Q: The target is a DUF6950 domain-containing protein, with this sequence: MLIKKTDWNILLDEFIAKNRFKGFAWGSWDCCKFSNACIKSMTGKDLIPKQLKWKTEAEAMRSIKEYGKTLSKSIAKACKEKGVMQVDKAFMQKGDLVVYKEESELVGISDGFKVLTPSDDMVVAKQNVEIISVWRVSNG

The starting minibinder is: SAARRERQLAVYLEFLVKQRPELEARLAGVQAAPDAGSPLNQRTISRLKTMLDINAAHYAQFLPEYERARAERLAGGDDD

Here is the predicted structure of the unmutated complex.
């Protein structure tokens, strides 16, 4: 069960600030690994099941397909297993895990207004994304 | 491209400018609290001070990079 620490808000801010300029890398700092690391900063525990590992795009896509078929379904499965609740996307808030769509399905962490995700050379804040689902870790 | 990099850096620098007074207010609030000496609040104070240091360091580091990307865009040097 994932539960936010008392000081989760500052822990998330500190984590983003310290890692703002890490660039995208499959297996270590892709949209899933970034989102998991943010959740871990807030809770002390991983969202992603420990047996799921990848180092390349092909391995990531295979892991997603085998685990839950699509990224959206895989995130929903992992969230349900860890007690992370879906919320109405109209009420997205800071710290929420956001599944959204561009050319493909992606995941990131809400800063309250935009969705944070790694890009080539830094974490960027995307706005006006097509939100598929929003997931919130309990405060306890 | 220089234009894309300029936009990304502008957004981040704007965030840093807005973030700094919020961090300062949070720090002052925790320091003024009756329970400022508690272990939790001392950890929060330490983290807020670290974030202020990172804020200043990132602004100093990325302002010149923003200015360079902007100059390249204005000169028509957007070739990447």
């Amino acid at each position: 069960m994932l539960i936010k620490k008392t000081d989760w808000n500052i822990l998330l801010d500190e984590f983003i600030a310290k890692n703002r300029f890490k660039g995208f890398a499959w297996g270590s700092w892709d949209c899933c690994k970034f989102s998991n690391a943010c959740i871990k900063s807030m809770t002390g525990k991983d969202l992603i099941p420990k047996q799921l590992k990848w180092k390349t795009e092909a391995e990531a896509m295979r892991s997603i397909k085998e685990y839950g078929k699509t990224l959206s379904k895989s995130i929903a499965k992992a969230c349900k297993e860890k007690g992370v609740m879906q919320v109405d996307k109209a009420f997205m808030q800071k710290g929420d895990l956001v599944v959204y769509k561009e050319e493909s399905e992606l995941v990131g962490i809400s800063d309250g207004f935009k969705v944070l995700t790694p890009s080539d050379d830094m974490v960027v804040a995307k706005q006006n994304v097509e939100i598929i689902s929003v997931w919130r870790v309990s405060n306890g | 491209s220089a234009a894309r990099r300029e936009r990304q850096l502008a957004v981040y620098l704007e965030f840093l400018v807005k973030q700094r007074p919020e961090l300062e207010a949070r720090l002052a609030g925790v320091q003024a609290a009756p329970d400022a000496g508690s272990p939790l609040n001392q950890r929060t104070i330490s983290r807020l001070k670290t974030m202020l240091d990172i804020n200043a360091a990132h602004y100093a580091q990325f302002l010149p990079e923003y200015e360079r990307a902007r100059a390249e865009r204005l000169a028509g040097g957007d070739d990447d």

A: Every structure and binding outcome here comes from a model, and none is a measurement.

Q: True or false: R26N, in the binder's first helix, is predicted to boost affinity for the target.

A: False; predicted affinity stays about level. The binder's R26 forms a salt bridge with target D13, which the shorter, neutral asparagine cannot make. The model is unsure how this variant docks, so no replacement contact can be named. The starting design remains the running best.

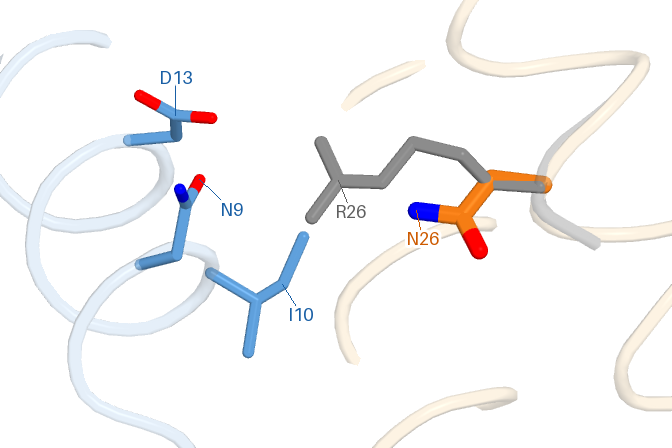
R26N near target N9, I10 and D13, with the old side chain in gray, the new one in orange and target residues in blue. In every panel, a dashed line is a polar contact in that particular model; the text follows the consensus of the predictions, so the two can differ.

Q: Would swapping the running best for the M51W variant improve our predicted hit?

A: No, a setback. M51, in the binder's second helix, lies against I10, D13 and E14 on a target helix. A rigid tryptophan may be too bulky where flexible methionine fits, though the variant's placement is too uncertain to show this. M51 stays.

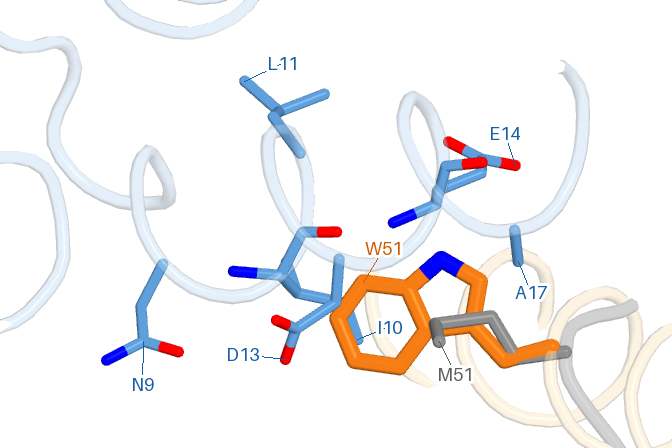
M51W laid onto the earlier design's pose, beside target N9, I10, L11, D13, E14 and A17.

Q: Is predicted binding enhanced by the L40S variant?

A: No, diminished. The binder's L40, also in the second helix, rests against D7 in a target loop. Small, polar serine probably covers less of that surface, but no reliable docking emerges to confirm it. L40 is kept.

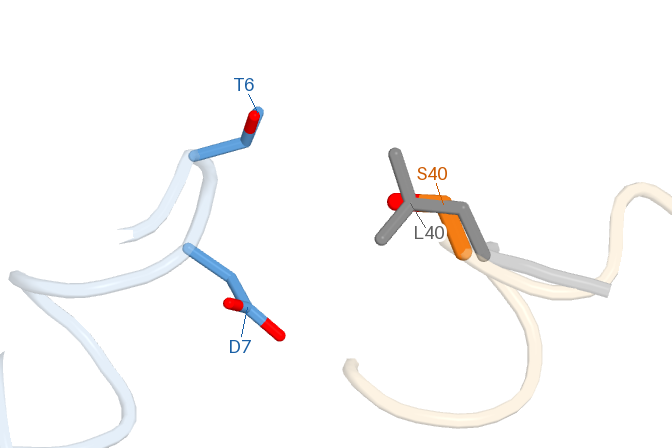
L40S beside target T6 and D7.

Q: Where does the I54E+F62Y variant land relative to the running best?

A: Below it, in the predictions. Further along the second helix, the binder's I54 touches target A17 and K18, and its F62 meets target F21. The mutations add a charge and a hydroxyl to nonpolar side chains. With both changed and the docking uncertain, neither can be singled out, and both are dropped.

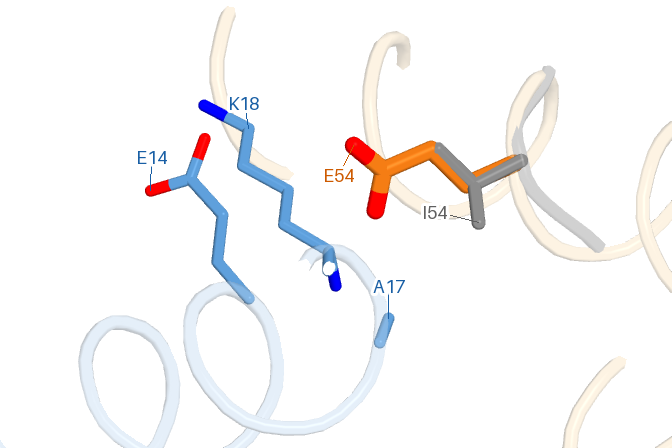
I54E laid onto the earlier design's pose, beside target E14, A17 and K18.

Q: True or false: R26I would boost the binder's predicted affinity.

A: False; it is predicted to go down. Isoleucine cannot pair with target D13 as arginine does, but neither can asparagine, which holds level. The lost charge is therefore not the whole explanation, and the model's doubtful docking supplies no other. R26 stays.

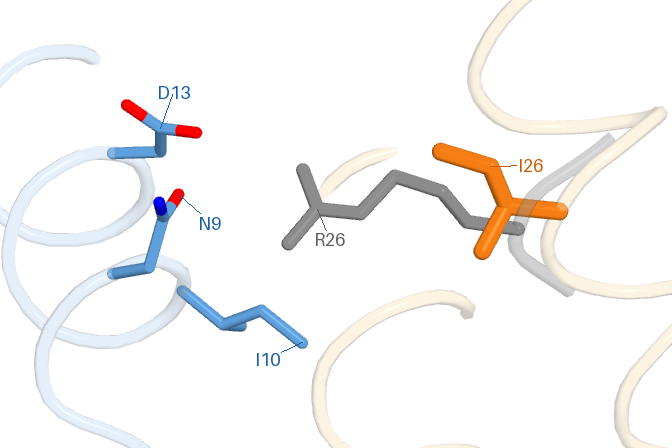
R26I near target N9, I10 and D13.

Q: Would moving to the R47I variant improve our predicted hit?

A: Yes, an improvement. R47, in the binder's second helix, forms salt bridges with target D7 and E14 and lies along I10, L11 and E14. Isoleucine keeps only the packing against I10 and E14, while the binder's R43, a turn away, takes over the bridge to D7. A compact hydrophobic group plausibly suits target I10, especially with a neighbor answering the acid. This becomes the running best.

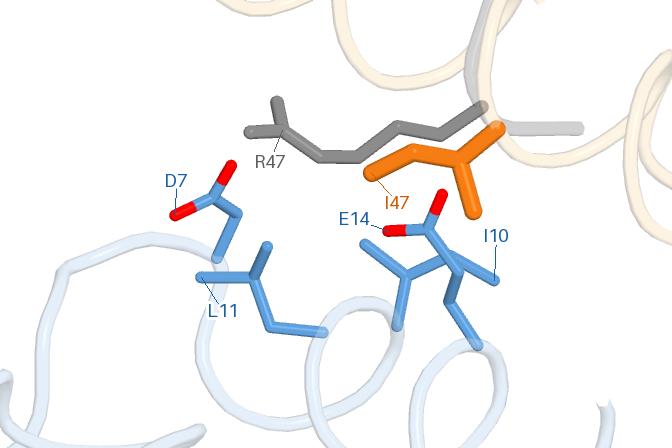
R47I among target D7, I10, L11 and E14.

Q: Is modelled binding enhanced by adding F62L?

A: Yes, enhanced. The binder's residue 62 sits against target F21 both before and after, so the contacts do not explain the gain. The smaller leucine may simply settle against the ring more easily. The running best now carries R47I+F62L.

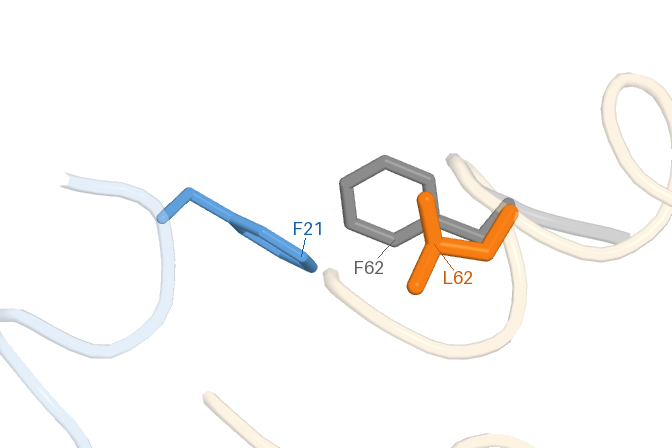
F62L beside target F21.

Q: Where is the R43N variant predicted to land relative to the running best?

A: Below it. The binder's R43 has a salt bridge to target D7, whereas asparagine only grazes that residue. Giving up the charge pair with no steady substitute is the likely cost, and R43 is retained.

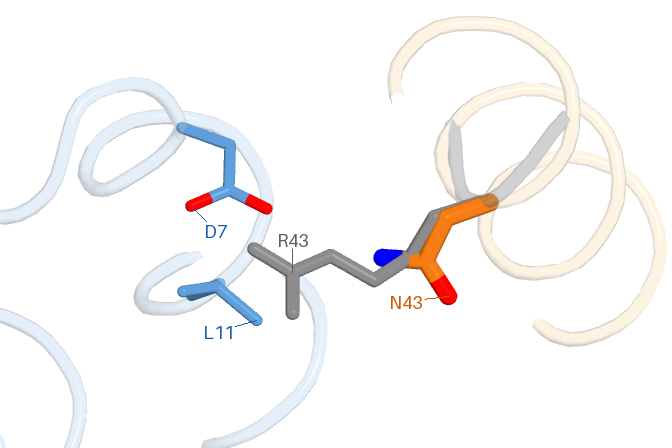
R43N near target D7 and L11.

Q: True or false: L62Y is expected to raise affinity.

A: False; expected affinity goes down. The binder's tyrosine still meets target F21, as leucine does. Since phenylalanine also trails leucine here, a large aromatic ring seems a poorer fit. L62 stays.

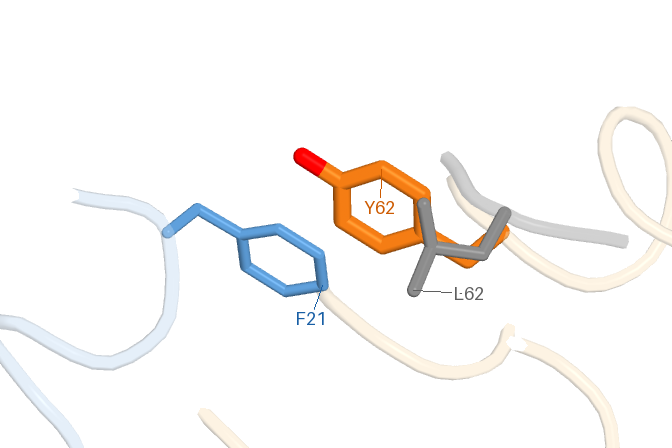
L62Y beside target F21.

Q: Would the L40D+I54M variant improve our predicted hit?

A: No, a setback. The binder's D40 loses the steady contact that leucine has with target D7, perhaps because like charges repel. Its M54 touches target A17 and K18 just as isoleucine does, and its M51 gains contact with target I10. The aspartate is the likelier culprit, but the paired change cannot prove that. Neither mutation is kept.

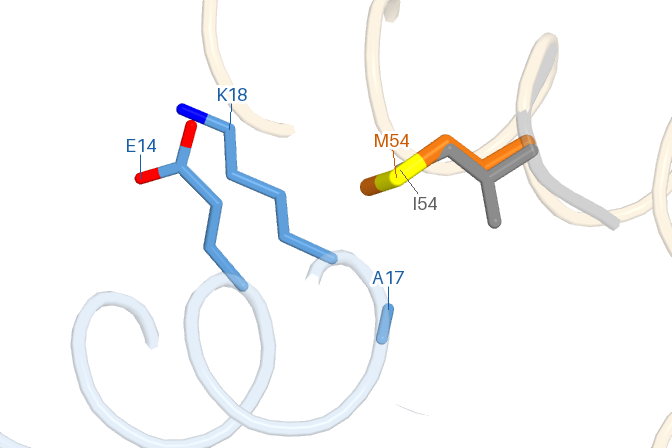
I54M beside target E14, A17 and K18.

Q: Is predicted binding enhanced by the Q8F+L40Y variant?

A: No, sharply diminished. In the binder's first helix, Q8 only brushes target D121 and V124, while F8 lies against target M122. The binder's Y40 covers target T6 as well as D7. Those added contacts do not account for the drop, and the blame cannot be divided between the rings. Both are discarded.

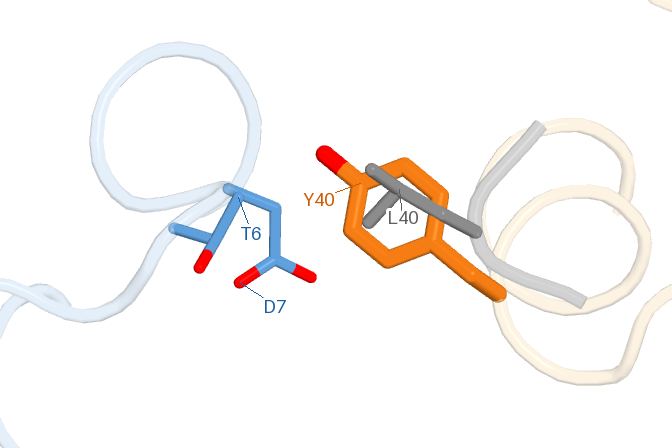
L40Y beside target T6 and D7.

Q: Where does the R43Y variant land relative to the running best?

A: Far below it, by prediction. The salt bridge from binder R43 to target D7 disappears, and tyrosine merely skims target D7 and L11. The binder's L40 also loses its hold on D7, suggesting that the ring disturbs the neighboring packing, which may be why it fares worse than asparagine. R43 remains.

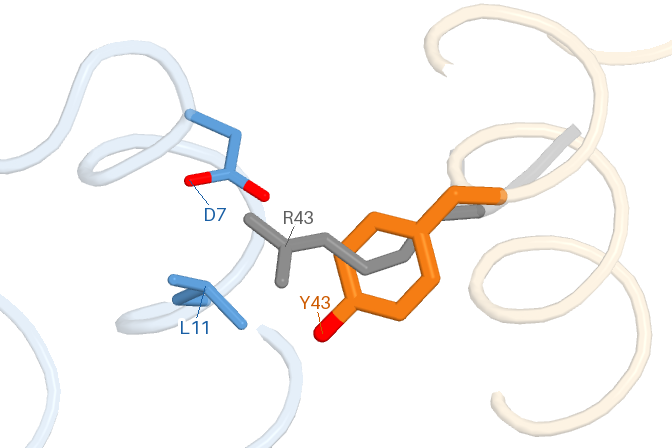
R43Y near target D7 and L11.

Q: True or false: L62N would boost modelled affinity.

A: False; modelled affinity stays level. Asparagine is polar but close to leucine in size, and it still sits against target F21. Size thus appears to matter more than hydrophobicity at this binder position. The running best keeps L62.

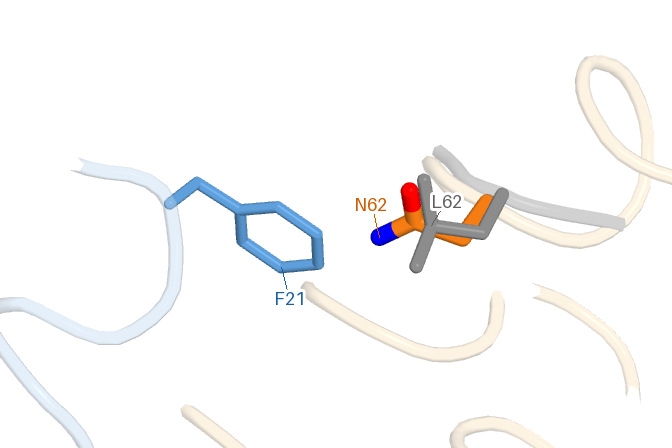
L62N beside target F21.

Q: Would swapping the running best for the Y12K+R26Y variant improve our predicted hit?

A: Yes, a large improvement. In the binder's first helix, Y12 lies against target R20, F21 and M122. K12 keeps F21 and reaches D121 in a target loop, packing against it, forming a salt bridge and hydrogen-bonding to its backbone. Lysine suits such a spot, with a hydrocarbon stem for the ring and a charged tip for the acid. Meanwhile, the binder's Y26 gives up the bridge to target D13 and only grazes I10 and D13.

Elsewhere, binder F15 gains target R20 and F21, binder L16 gains F21, and binder I54 loses target A17. The contacts point toward K12, but neither mutation is tested alone, so the pair shares the credit and both join the running best.

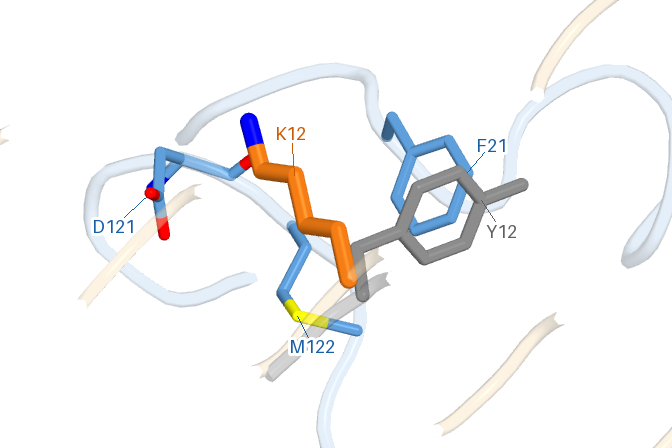
Y12K beside target F21, D121 and M122, with the old binder laid onto the new pose.

Q: Is predicted binding enhanced by the R43S variant?

A: No, essentially unaltered. The binder's serine replaces the salt bridge to target D7 with a hydrogen bond. A steady polar contact may be enough, which would fit the losses with asparagine and tyrosine, although those come from an earlier running best. R43 stays.

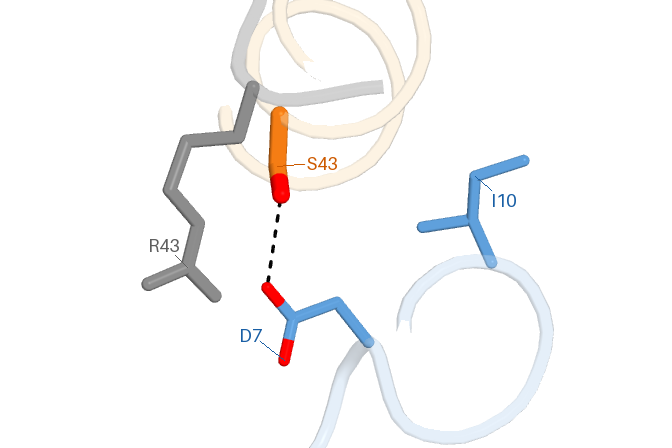
R43S near target D7 and I10.

Q: Where do the predictions put the K12R variant relative to the running best?

A: Below it. The binder's arginine preserves the salt bridge and backbone hydrogen bond to target D121 and the contact with F21, but no longer packs against D121. Its broad, flat tip may fit less snugly than lysine's. K12 is kept.

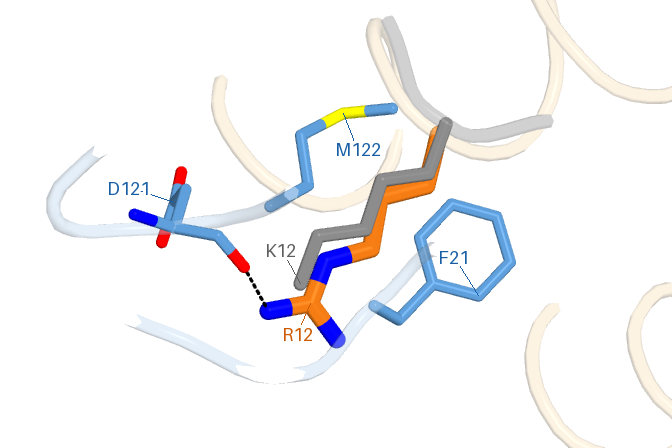
K12R beside target F21, D121 and M122.

Q: True or false: V11I+L16F would boost the binder's predicted affinity.

A: False; predicted affinity falls steeply. Both mutations lie in the binder's first helix. V11 brushes target M122, whereas I11 has no lasting target contact, and F16 meets target F21 as L16 does. However, binder F15 loses F21, and binder K12 shifts onto M122, losing its packing and backbone hydrogen bond with target D121. Extra bulk may displace this cluster, though neither mutation is isolated. Both are dropped.

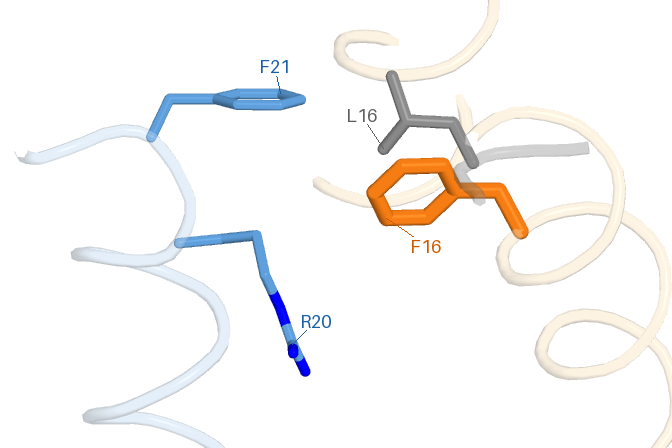
L16F beside target R20 and F21.

Q: Which design is best overall?

A: The one carrying Y12K+R26Y+R47I+F62L, which is predicted to bind far better than the start and has a confidently modelled interface. Its sequence is: SAARRERQLAVKLEFLVKQRPELEAYLAGVQAAPDAGSPLNQRTISILKTMLDINAAHYAQLLPEYERARAERLAGGDDD

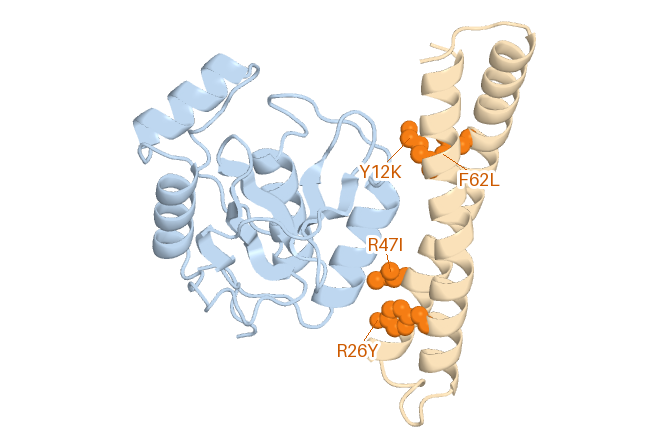
The whole final complex, with the target in pale blue, the binder in pale orange and the side chains that differ from the start as orange spheres.

Q: What does this target want from a binder?

A: The predictions favor surrounding target F21 with binder K12, F15, L16, H58 and L62. At binder position 12 they prefer lysine to arginine for engaging target D121. At 62 they prefer a medium side chain, leucine or asparagine, to an aromatic one.

Along the target helix, they favor mostly nonpolar packing: binder T44, I47 and L48 against target I10, binder M51 across target D13, E14 and A17, and binder I54 against target K18. At the target's T6 and D7, they favor leucine at binder position 40 and a steady polar partner at 43, either arginine or serine. The best design does without a salt bridge from position 26.

The predictions argue against serine at binder position 40, asparagine or tyrosine at 43, isoleucine at 26 and tryptophan at 51. They also discourage an acid at 40 or 54 and added bulk at 8, 11, 16 or 40, though that evidence comes only from paired mutations.